Problems in Binder Design: A Helical Miniprotein Against a RapZ C-Terminal Domain-Containing Protein

The target is a RapZ C-terminal domain-containing protein from Agaricineae, a group of mushrooms; the sequence shown may be one domain of it.

Target sequence: MSNDHDYPSDSSHGQLFENTNHADSLENDLPTIKITSFGHRRGPLLPTPDLSFDCRALPNPPKNVRTGHTGLSKALRDALFSKEEVQRRFQDICTFINAHIQQAQANGEQSISVGVFCELGKHRSVSMVEQLGQTRFNGWNVVVEHRDVHLRRSNQKNKLRRDRHSEEDNSDSDKL

The site is mostly helical. Target residues R88, R89, D92, T95, F96, A99, H100, Q102, Q103 and A106 lie on helices, L51, S52 and F53 on a strand, and D50 in a loop. It therefore offers greasy surface around L51, F53 and F96, positive charge at R88 and R89, and amide side chains at Q102 and Q103.

The binder is a 76-residue minibinder built from helices.

Starting binder sequence: SFSAFFEALESNGGFEENKPLIYLFAIASSKGKYEEAEEVFRKLKSLSNPKEIEEMKKFFREYEMYDALEIVEKLQ

In silico complex, binder last:
Amino acid sequence: MSNDHDYPSDSSHGQLFENTNHADSLENDLPTIKITSFGHRRGPLLPTPDLSFDCRALPNPPKNVRTGHTGLSKALRDALFSKEEVQRRFQDICTFINAHIQQAQANGEQSISVGVFCELGKHRSVSMVEQLGQTRFNGWNVVVEHRDVHLRRSNQKNKLRRDRHSEEDNSDSDKL
Amino acid sequence: SFSAFFEALESNGGFEENKPLIYLFAIASSKGKYEEAEEVFRKLKSLSNPKEIEEMKKFFREYEMYDALEIVEKLQ
Repeated sequence: MSNDHDYPSDSSHGQLFENTNHADSLENDLPTIKITSFGHRRGPLLPTPDLSFDCRALPNPPKNVRTGHTGLSKALRDALFSKEEVQRRFQDICTFINAHIQQAQANGEQSISVGVFCELGKHRSVSMVEQLGQTRFNGWNVVVEHRDVHLRRSNQKNKLRRDRHSEEDNSDSDKL
Repeated sequence: SFSAFFEALESNGGFEENKPLIYLFAIASSKGKYEEAEEVFRKLKSLSNPKEIEEMKKFFREYEMYDALEIVEKLQ
């Protein structure tokens, strides 16, 4: 039994499980900022977030870290954030969020919703939201969500079955 | 409401890097946090030329940010 200690690592936490059952009204007293990445091409977030930030103008990460990866890759995030333009956009977003927190606190609001998007929702917006998720917003819990990061359109037998006589080739703008 | 102000500010072509501070200034002003609002405005003033301050005032009038406008007129 000397290993109760190793047990505390919380499978009983079932944190996973208890988080999914946070139907309890007050597991956490702090209000929540939910920050969600998404792709413009996949449609807006619903419901409409309190703040929404367009990151399509940011440079794409270099091909050598982008191919086969998303903003969940630290190497990709590091490459993207090595650019001063990206760092400035991040700081601007933080300033907007902190300002909005003042309004939310004054109104007694318990949640703020923030959307961040790029074109496909895999690289730039995911990277930005990952960085925002590591940011401290005093008095608020930060929850991160990536709506479109795992879209598996290109990985699949569907492309193989879609040889040249398939009509879906007519919509190849989506493949860009 | 600040929702319309946020959208207009974010889409505006004119304020460049100052948009987040303008948003903070407007909110702090509207919530009566005048010491913070004045501090933010002094920073905005140091980053802005007089023409940009006049554009900022027009923007505040359009969106009825009268507390912010009053502080600008006091400290500009």

In the starting model, binder F6 sits against target L51, F53 and F96, and binder E10 forms a salt bridge with target R89. Binder P20, Y23, L24 and I27 line the middle of the interface. The structures and the outcomes are both computed, each effect being judged by how a structure prediction model rates the interface, and nothing here is measured. Every edit below is in the binder, and each variant is compared with the running best, which at first is the starting design.

1. Q: Binder residue 17 lies in the loop between helices 1 and 2. In the starting design, E17 only just reaches target R88. What does the edit E17H do?

A: Predicted binding is stronger, and E17H joins the running best. H17 now rests against R88, and elsewhere binder K33 gains an H-bond to target Q102. Glutamate had the charge to attract arginine but made little contact; a likely reason for the gain is that histidine's aromatic ring gives R88 more to pack against.

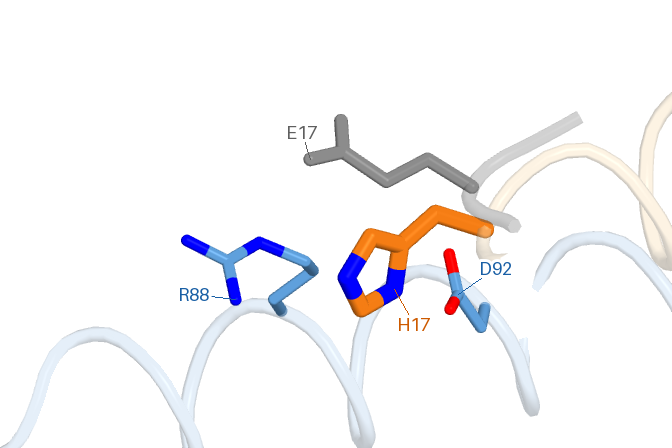
The edit E17H, with the old side chain in gray, the new one in orange and target residues R88 and D92 in blue. Here and below, any dashes link polar atoms that lie close in one sampled model; a bond that most other predictions lack is treated as absent in the text.

2. Q: Binder A28, on helix 2, is a small side chain at the fringe of the interface, with only slight contact to target Q102. What follows from the edit A28T, which adds bulk and a hydroxyl group?

A: The model favors threonine: predicted binding is stronger, and the running best now carries A28T as well as E17H. Yet T28 still makes only slight contact with Q102, and no other contact changes. The contacts do not explain this gain.

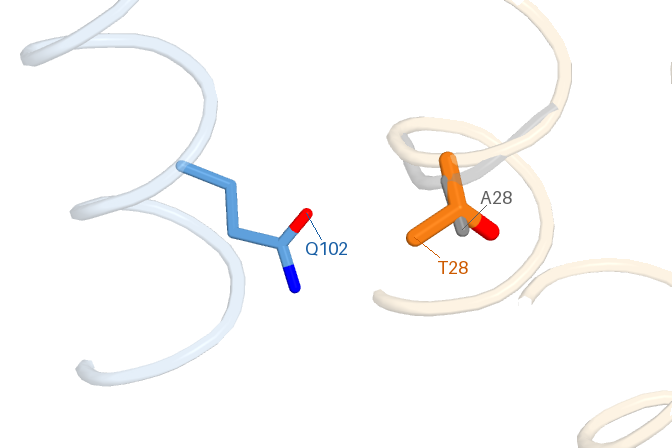
The edit A28T beside target residue Q102.

3. Q: Two loop edits come together, H17Q and K33Q. In the running best, binder H17 packs against target R88, and binder K33 makes an H-bond to target Q102. Can glutamine serve at both places?

A: Predicted binding is far weaker, so the running best keeps H17 and K33. Q17 still lies against R88, while Q33 hardly meets Q102 and its H-bond is gone. Glutamine is shorter than lysine and uncharged, which may be why that bond fails, but the variant cannot say how much of the loss belongs to either edit.

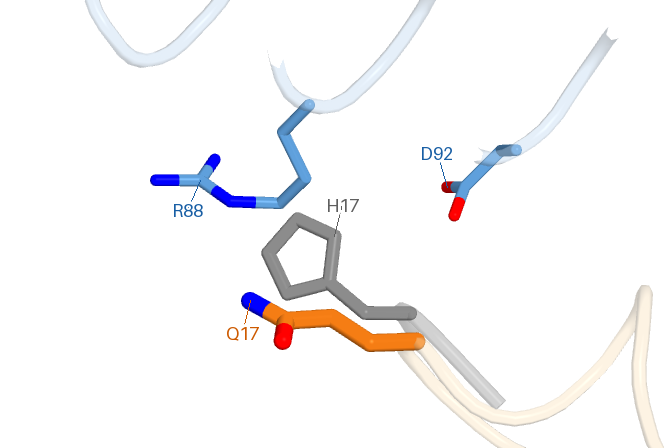
The edit H17Q, with target residues R88 and D92.

4. Q: This variant joins F2Q, near the start of helix 1, to E36K, on helix 3. Binder F2 packs on target Q103, and binder E36 makes an H-bond to target Q102. What becomes of the interface when an aromatic ring turns polar and an acid turns basic?

A: It fares badly, with predicted binding far weaker, and both edits are dropped. The model does not place either new side chain reliably, so no new contacts can be described. The pair removes an aromatic surface and reverses a charge, and either change could plausibly contribute; the two are not separated here.

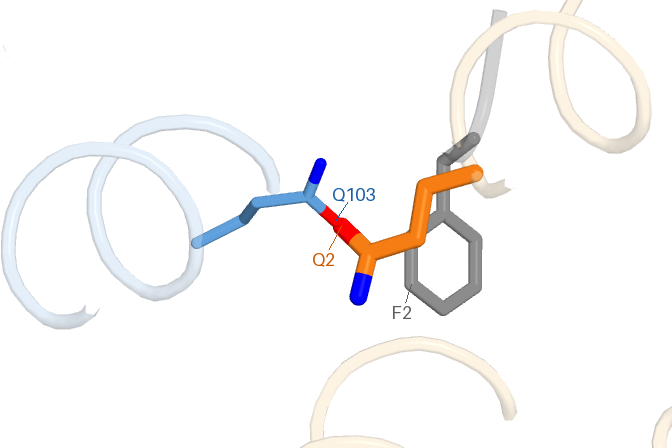
The edit F2Q near target residue Q103, with the variant laid onto the earlier design's pose.

5. Q: Binder position 2 is edited again, this time alone: F2W. The running best has F2 packed against target Q103. How does a larger aromatic side chain fare there?

A: Predicted binding is stronger, and W2 enters the running best. It keeps the contact with Q103, while binder K19 loses its contact with target F96. Tryptophan's larger ring system probably covers the glutamine side chain more fully, and the model rates the exchange as worthwhile.

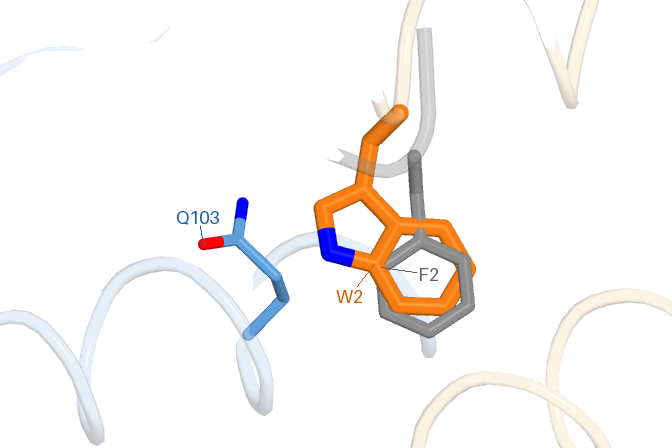
The edit F2W against target residue Q103.

6. Q: Binder F6, on helix 1, touches target L51, S52, F53 and F96 in the running best. The edit F6V keeps the side chain greasy but makes it much smaller. Is greasiness enough?

A: Not in this model, where predicted binding is far weaker and F6 stays. V6 still reaches L51 and F96 but no longer S52 or F53. Binder K19 regains F96, while K31 loses target A106 and K33 loses its H-bond to Q102. Valine is probably too small to fill the space that phenylalanine occupied.

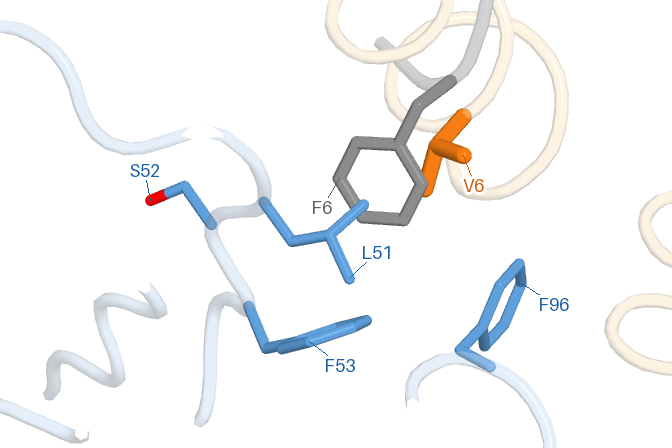
The edit F6V among target residues L51, S52, F53 and F96.

7. Q: The same binder residue, F6, with the same four target neighbors, now receives F6N. Asparagine is small like valine, but polar. What does that change?

A: Predicted binding is weaker, though the drop is not as large as with valine, and F6 is kept. N6 touches L51 and its side chain makes an H-bond to the backbone of S52, but contact with F53 and F96 is gone. Binder E10 moves from F96 to F53, and K19 picks up F96. The new H-bond may repay part of the lost aromatic contact.

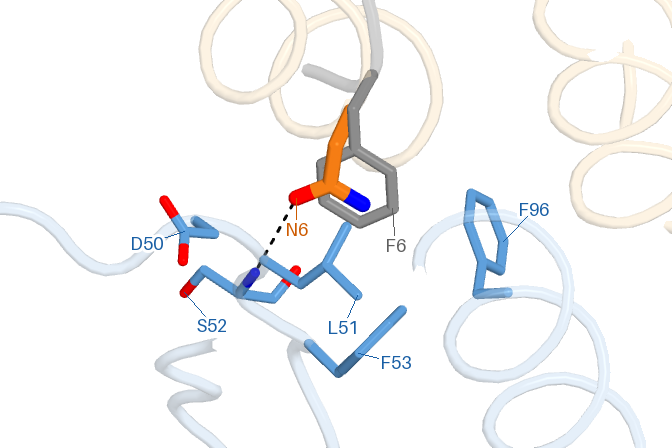
The edit F6N with target residues D50, L51, S52, F53 and F96.

8. Q: The next variant carries E10F, on helix 1, and K33E, in the loop after helix 2. Binder E10 forms a salt bridge with target R89 and also touches target F96; binder K33 makes an H-bond to target Q102. Could a greasy ring at 10 and an acid at 33 do as well?

A: Predicted binding is far weaker, and the running best is unchanged. Neither new side chain has a dependable position, so their contacts stay unknown. Phenylalanine has no charge with which to answer R89, which is a plausible part of the loss, but K33E came along and its share cannot be told.

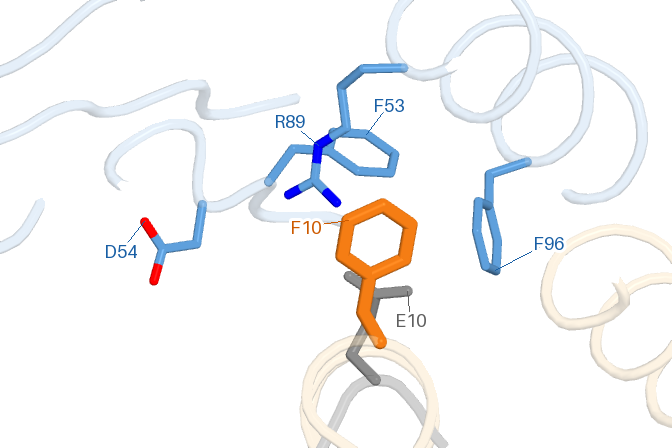
The edit E10F near target residues F53, D54, R89 and F96.

9. Q: W2Y and L24Q are tried together. Binder W2 packs on target Q103, and binder L24, in the middle of helix 2, packs on target A99. What happens when the first becomes a smaller aromatic and the second turns polar?

A: This pair costs a great deal: predicted binding is far weaker, and W2 and L24 remain. Oddly, Y2 still meets Q103, Q24 still meets A99, and K19 even gains F96. One possible reason is that glutamine sets a polar group beside a greasy alanine, but the contacts alone do not account for the size of the drop, and the edits are not separated.

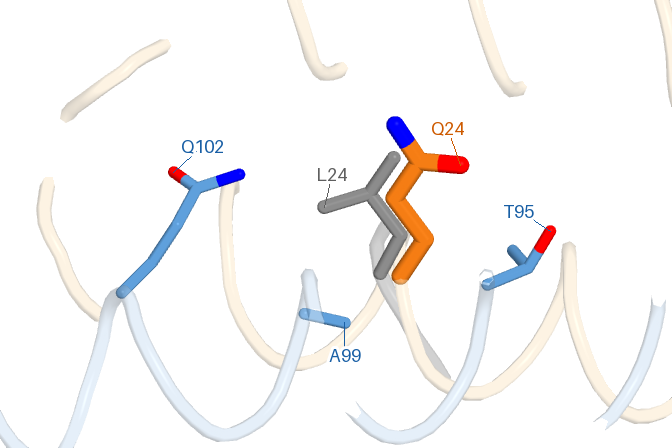
The edit L24Q near target residues T95, A99 and Q102.

10. Q: Binder E36, on helix 3, makes an H-bond to target Q102. The edit E36P, made alone, puts a rigid, uncharged ring in its place. How does the interface respond?

A: Predicted binding is weaker, and E36 stays. P36 has no lasting contact with the target. Two other H-bonds also vanish, from binder K31 to target N107 and from K33 to Q102, while K19 gains F96. Proline's side chain cannot form an H-bond, which probably explains at least the loss at position 36 itself.

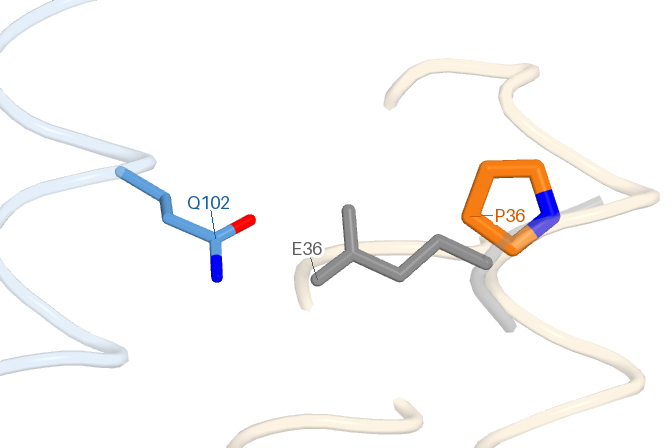
The edit E36P near target residue Q102.

11. Q: K31L, on helix 2, is paired with K51E, on helix 4. Binder K31 packs on target Q103 and A106 and makes an H-bond to target N107; binder K51 has no lasting contact with the target. What is the effect of trading one lysine for a greasy residue and the other for an acid?

A: Predicted binding is stronger, and both edits are carried forward. L31 sits against Q102 and A106, giving up Q103 and the H-bond to N107, while E51 stays clear of the target. Leucine's greasy side chain probably suits A106, but the gain belongs to the pair, since neither edit was tested alone.

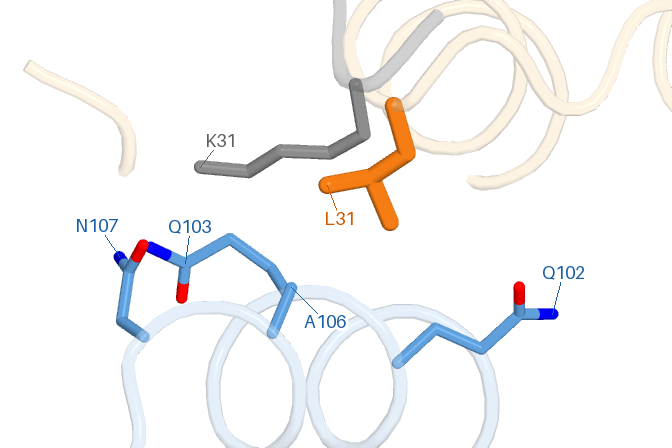
The edit K31L with target residues Q102, Q103, A106 and N107.

12. Q: F6N returns, now in a running best that contains L31 and E51. Binder F6 again touches target L51, S52, F53 and F96. Does the changed background alter the answer?

A: It does: predicted binding is about the same this time, and the running best keeps F6. N6 again touches L51 and H-bonds through its side chain to the backbone of S52. Binder S3 now meets target D50, and E10 trades F96 for F53. These new contacts may offset the lost aromatic surface, although E10 made the same trade in the earlier, weaker case.

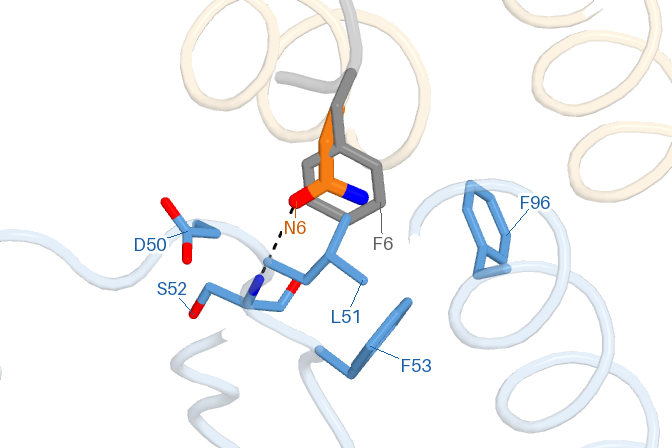
The edit F6N, in the later background, with target residues D50, L51, S52, F53 and F96.

13. Q: Binder S3, near the start of helix 1, has only slight contact with target D50. The edit S3R introduces a long, positively charged side chain. What does the added reach bring?

A: New contacts, but no clear change in predicted binding, so S3 is kept. R3 packs on target T48, and its side chain H-bonds to the backbone of T48 and P49. Perhaps holding a long, flexible side chain in place costs about as much as these contacts return.

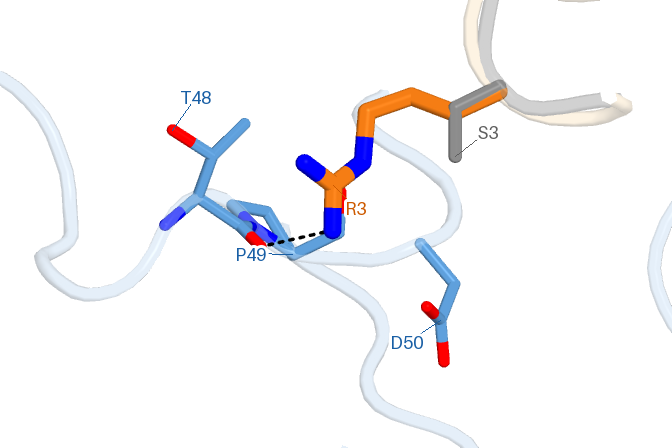
The edit S3R near target residues T48, P49 and D50.

14. Q: Binder K19, at the start of helix 2, lies at the edge of target F96 with little contact. The edit K19A removes most of its side chain. Is the lysine needed?

A: Apparently not, as predicted binding is about level with the running best, which stays as it is. A19 has the same slight contact with F96. Binder E10 shifts from F96 to F53 and H-bonds to the backbone of target D54, while binder Y23 loses L51. A side chain that contributed little leaves little to lose.

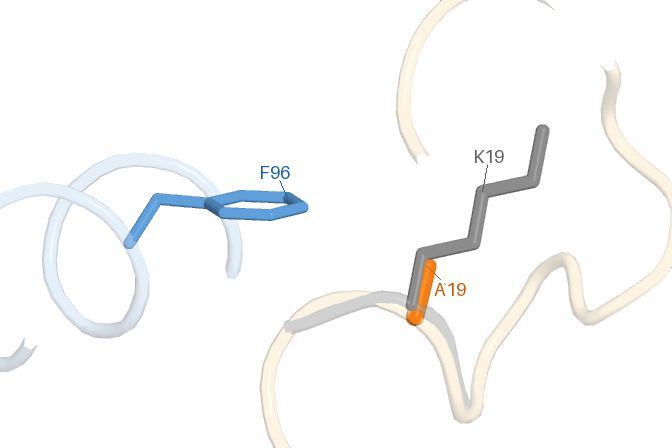
The edit K19A beside target residue F96.

15. Q: K19A is now joined by P20A. Binder K19 still has only slight contact with target F96, whereas its neighbor P20 packs on target D92, T95 and F96. Does trimming both matter?

A: Predicted binding is again about the same, and the running best stands. A20 touches the same three target residues as P20 did, and A19 stays at the edge of F96. E10 and Y23 shift as they did with K19A alone, and binder L24 gains T95. The small alanine probably keeps enough greasy contact at position 20.

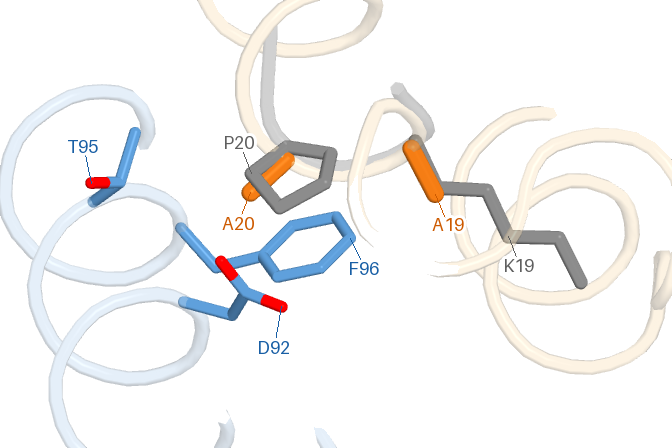
The edits K19A and P20A with target residues D92, T95 and F96.

The overall best is the design that carries E17H, A28T, F2W, K31L and K51E. Its binding is predicted to be far stronger than that of the starting design, and its modelled interface is confident. Whether it binds in reality is unknown.

Final binder sequence: SWSAFFEALESNGGFEHNKPLIYLFAITSSLGKYEEAEEVFRKLKSLSNPEEIEEMKKFFREYEMYDALEIVEKLQ

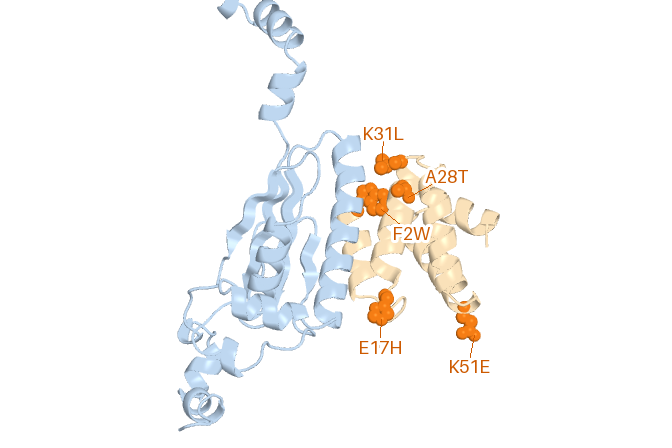
The whole final complex, with the target in pale blue, the binder in pale orange and the side chains that differ from the start as orange spheres.

What does this target want from a binder? The predictions favor a large aromatic at binder position 2 against target Q103, with tryptophan preferred to phenylalanine. At position 6, facing L51, F53 and F96, phenylalanine is the safe choice: valine is costly, while asparagine is harmful in one background and neutral in another.

Around the amides and charges, the predictions favor histidine over glutamate at position 17, beside R88, and glutamate at position 36, where proline alone weakens the interface. Keeping an acid at position 10 for R89 and lysine at position 33 for Q102 also looks sensible, but their replacements were only tried in pairs, so that advice is less certain. The same caution applies to leucine at position 24, near A99, and to leucine at position 31, near A106, whose gain came along with K51E.

Threonine is favored at position 28 for reasons the contacts do not show. Positions 3, 19 and 20 look forgiving toward the edits tried. What to avoid, on these predictions, is shrinking the aromatic at position 6 to valine or putting proline at position 36; and new contacts, as S3R shows, do not by themselves promise stronger predicted binding.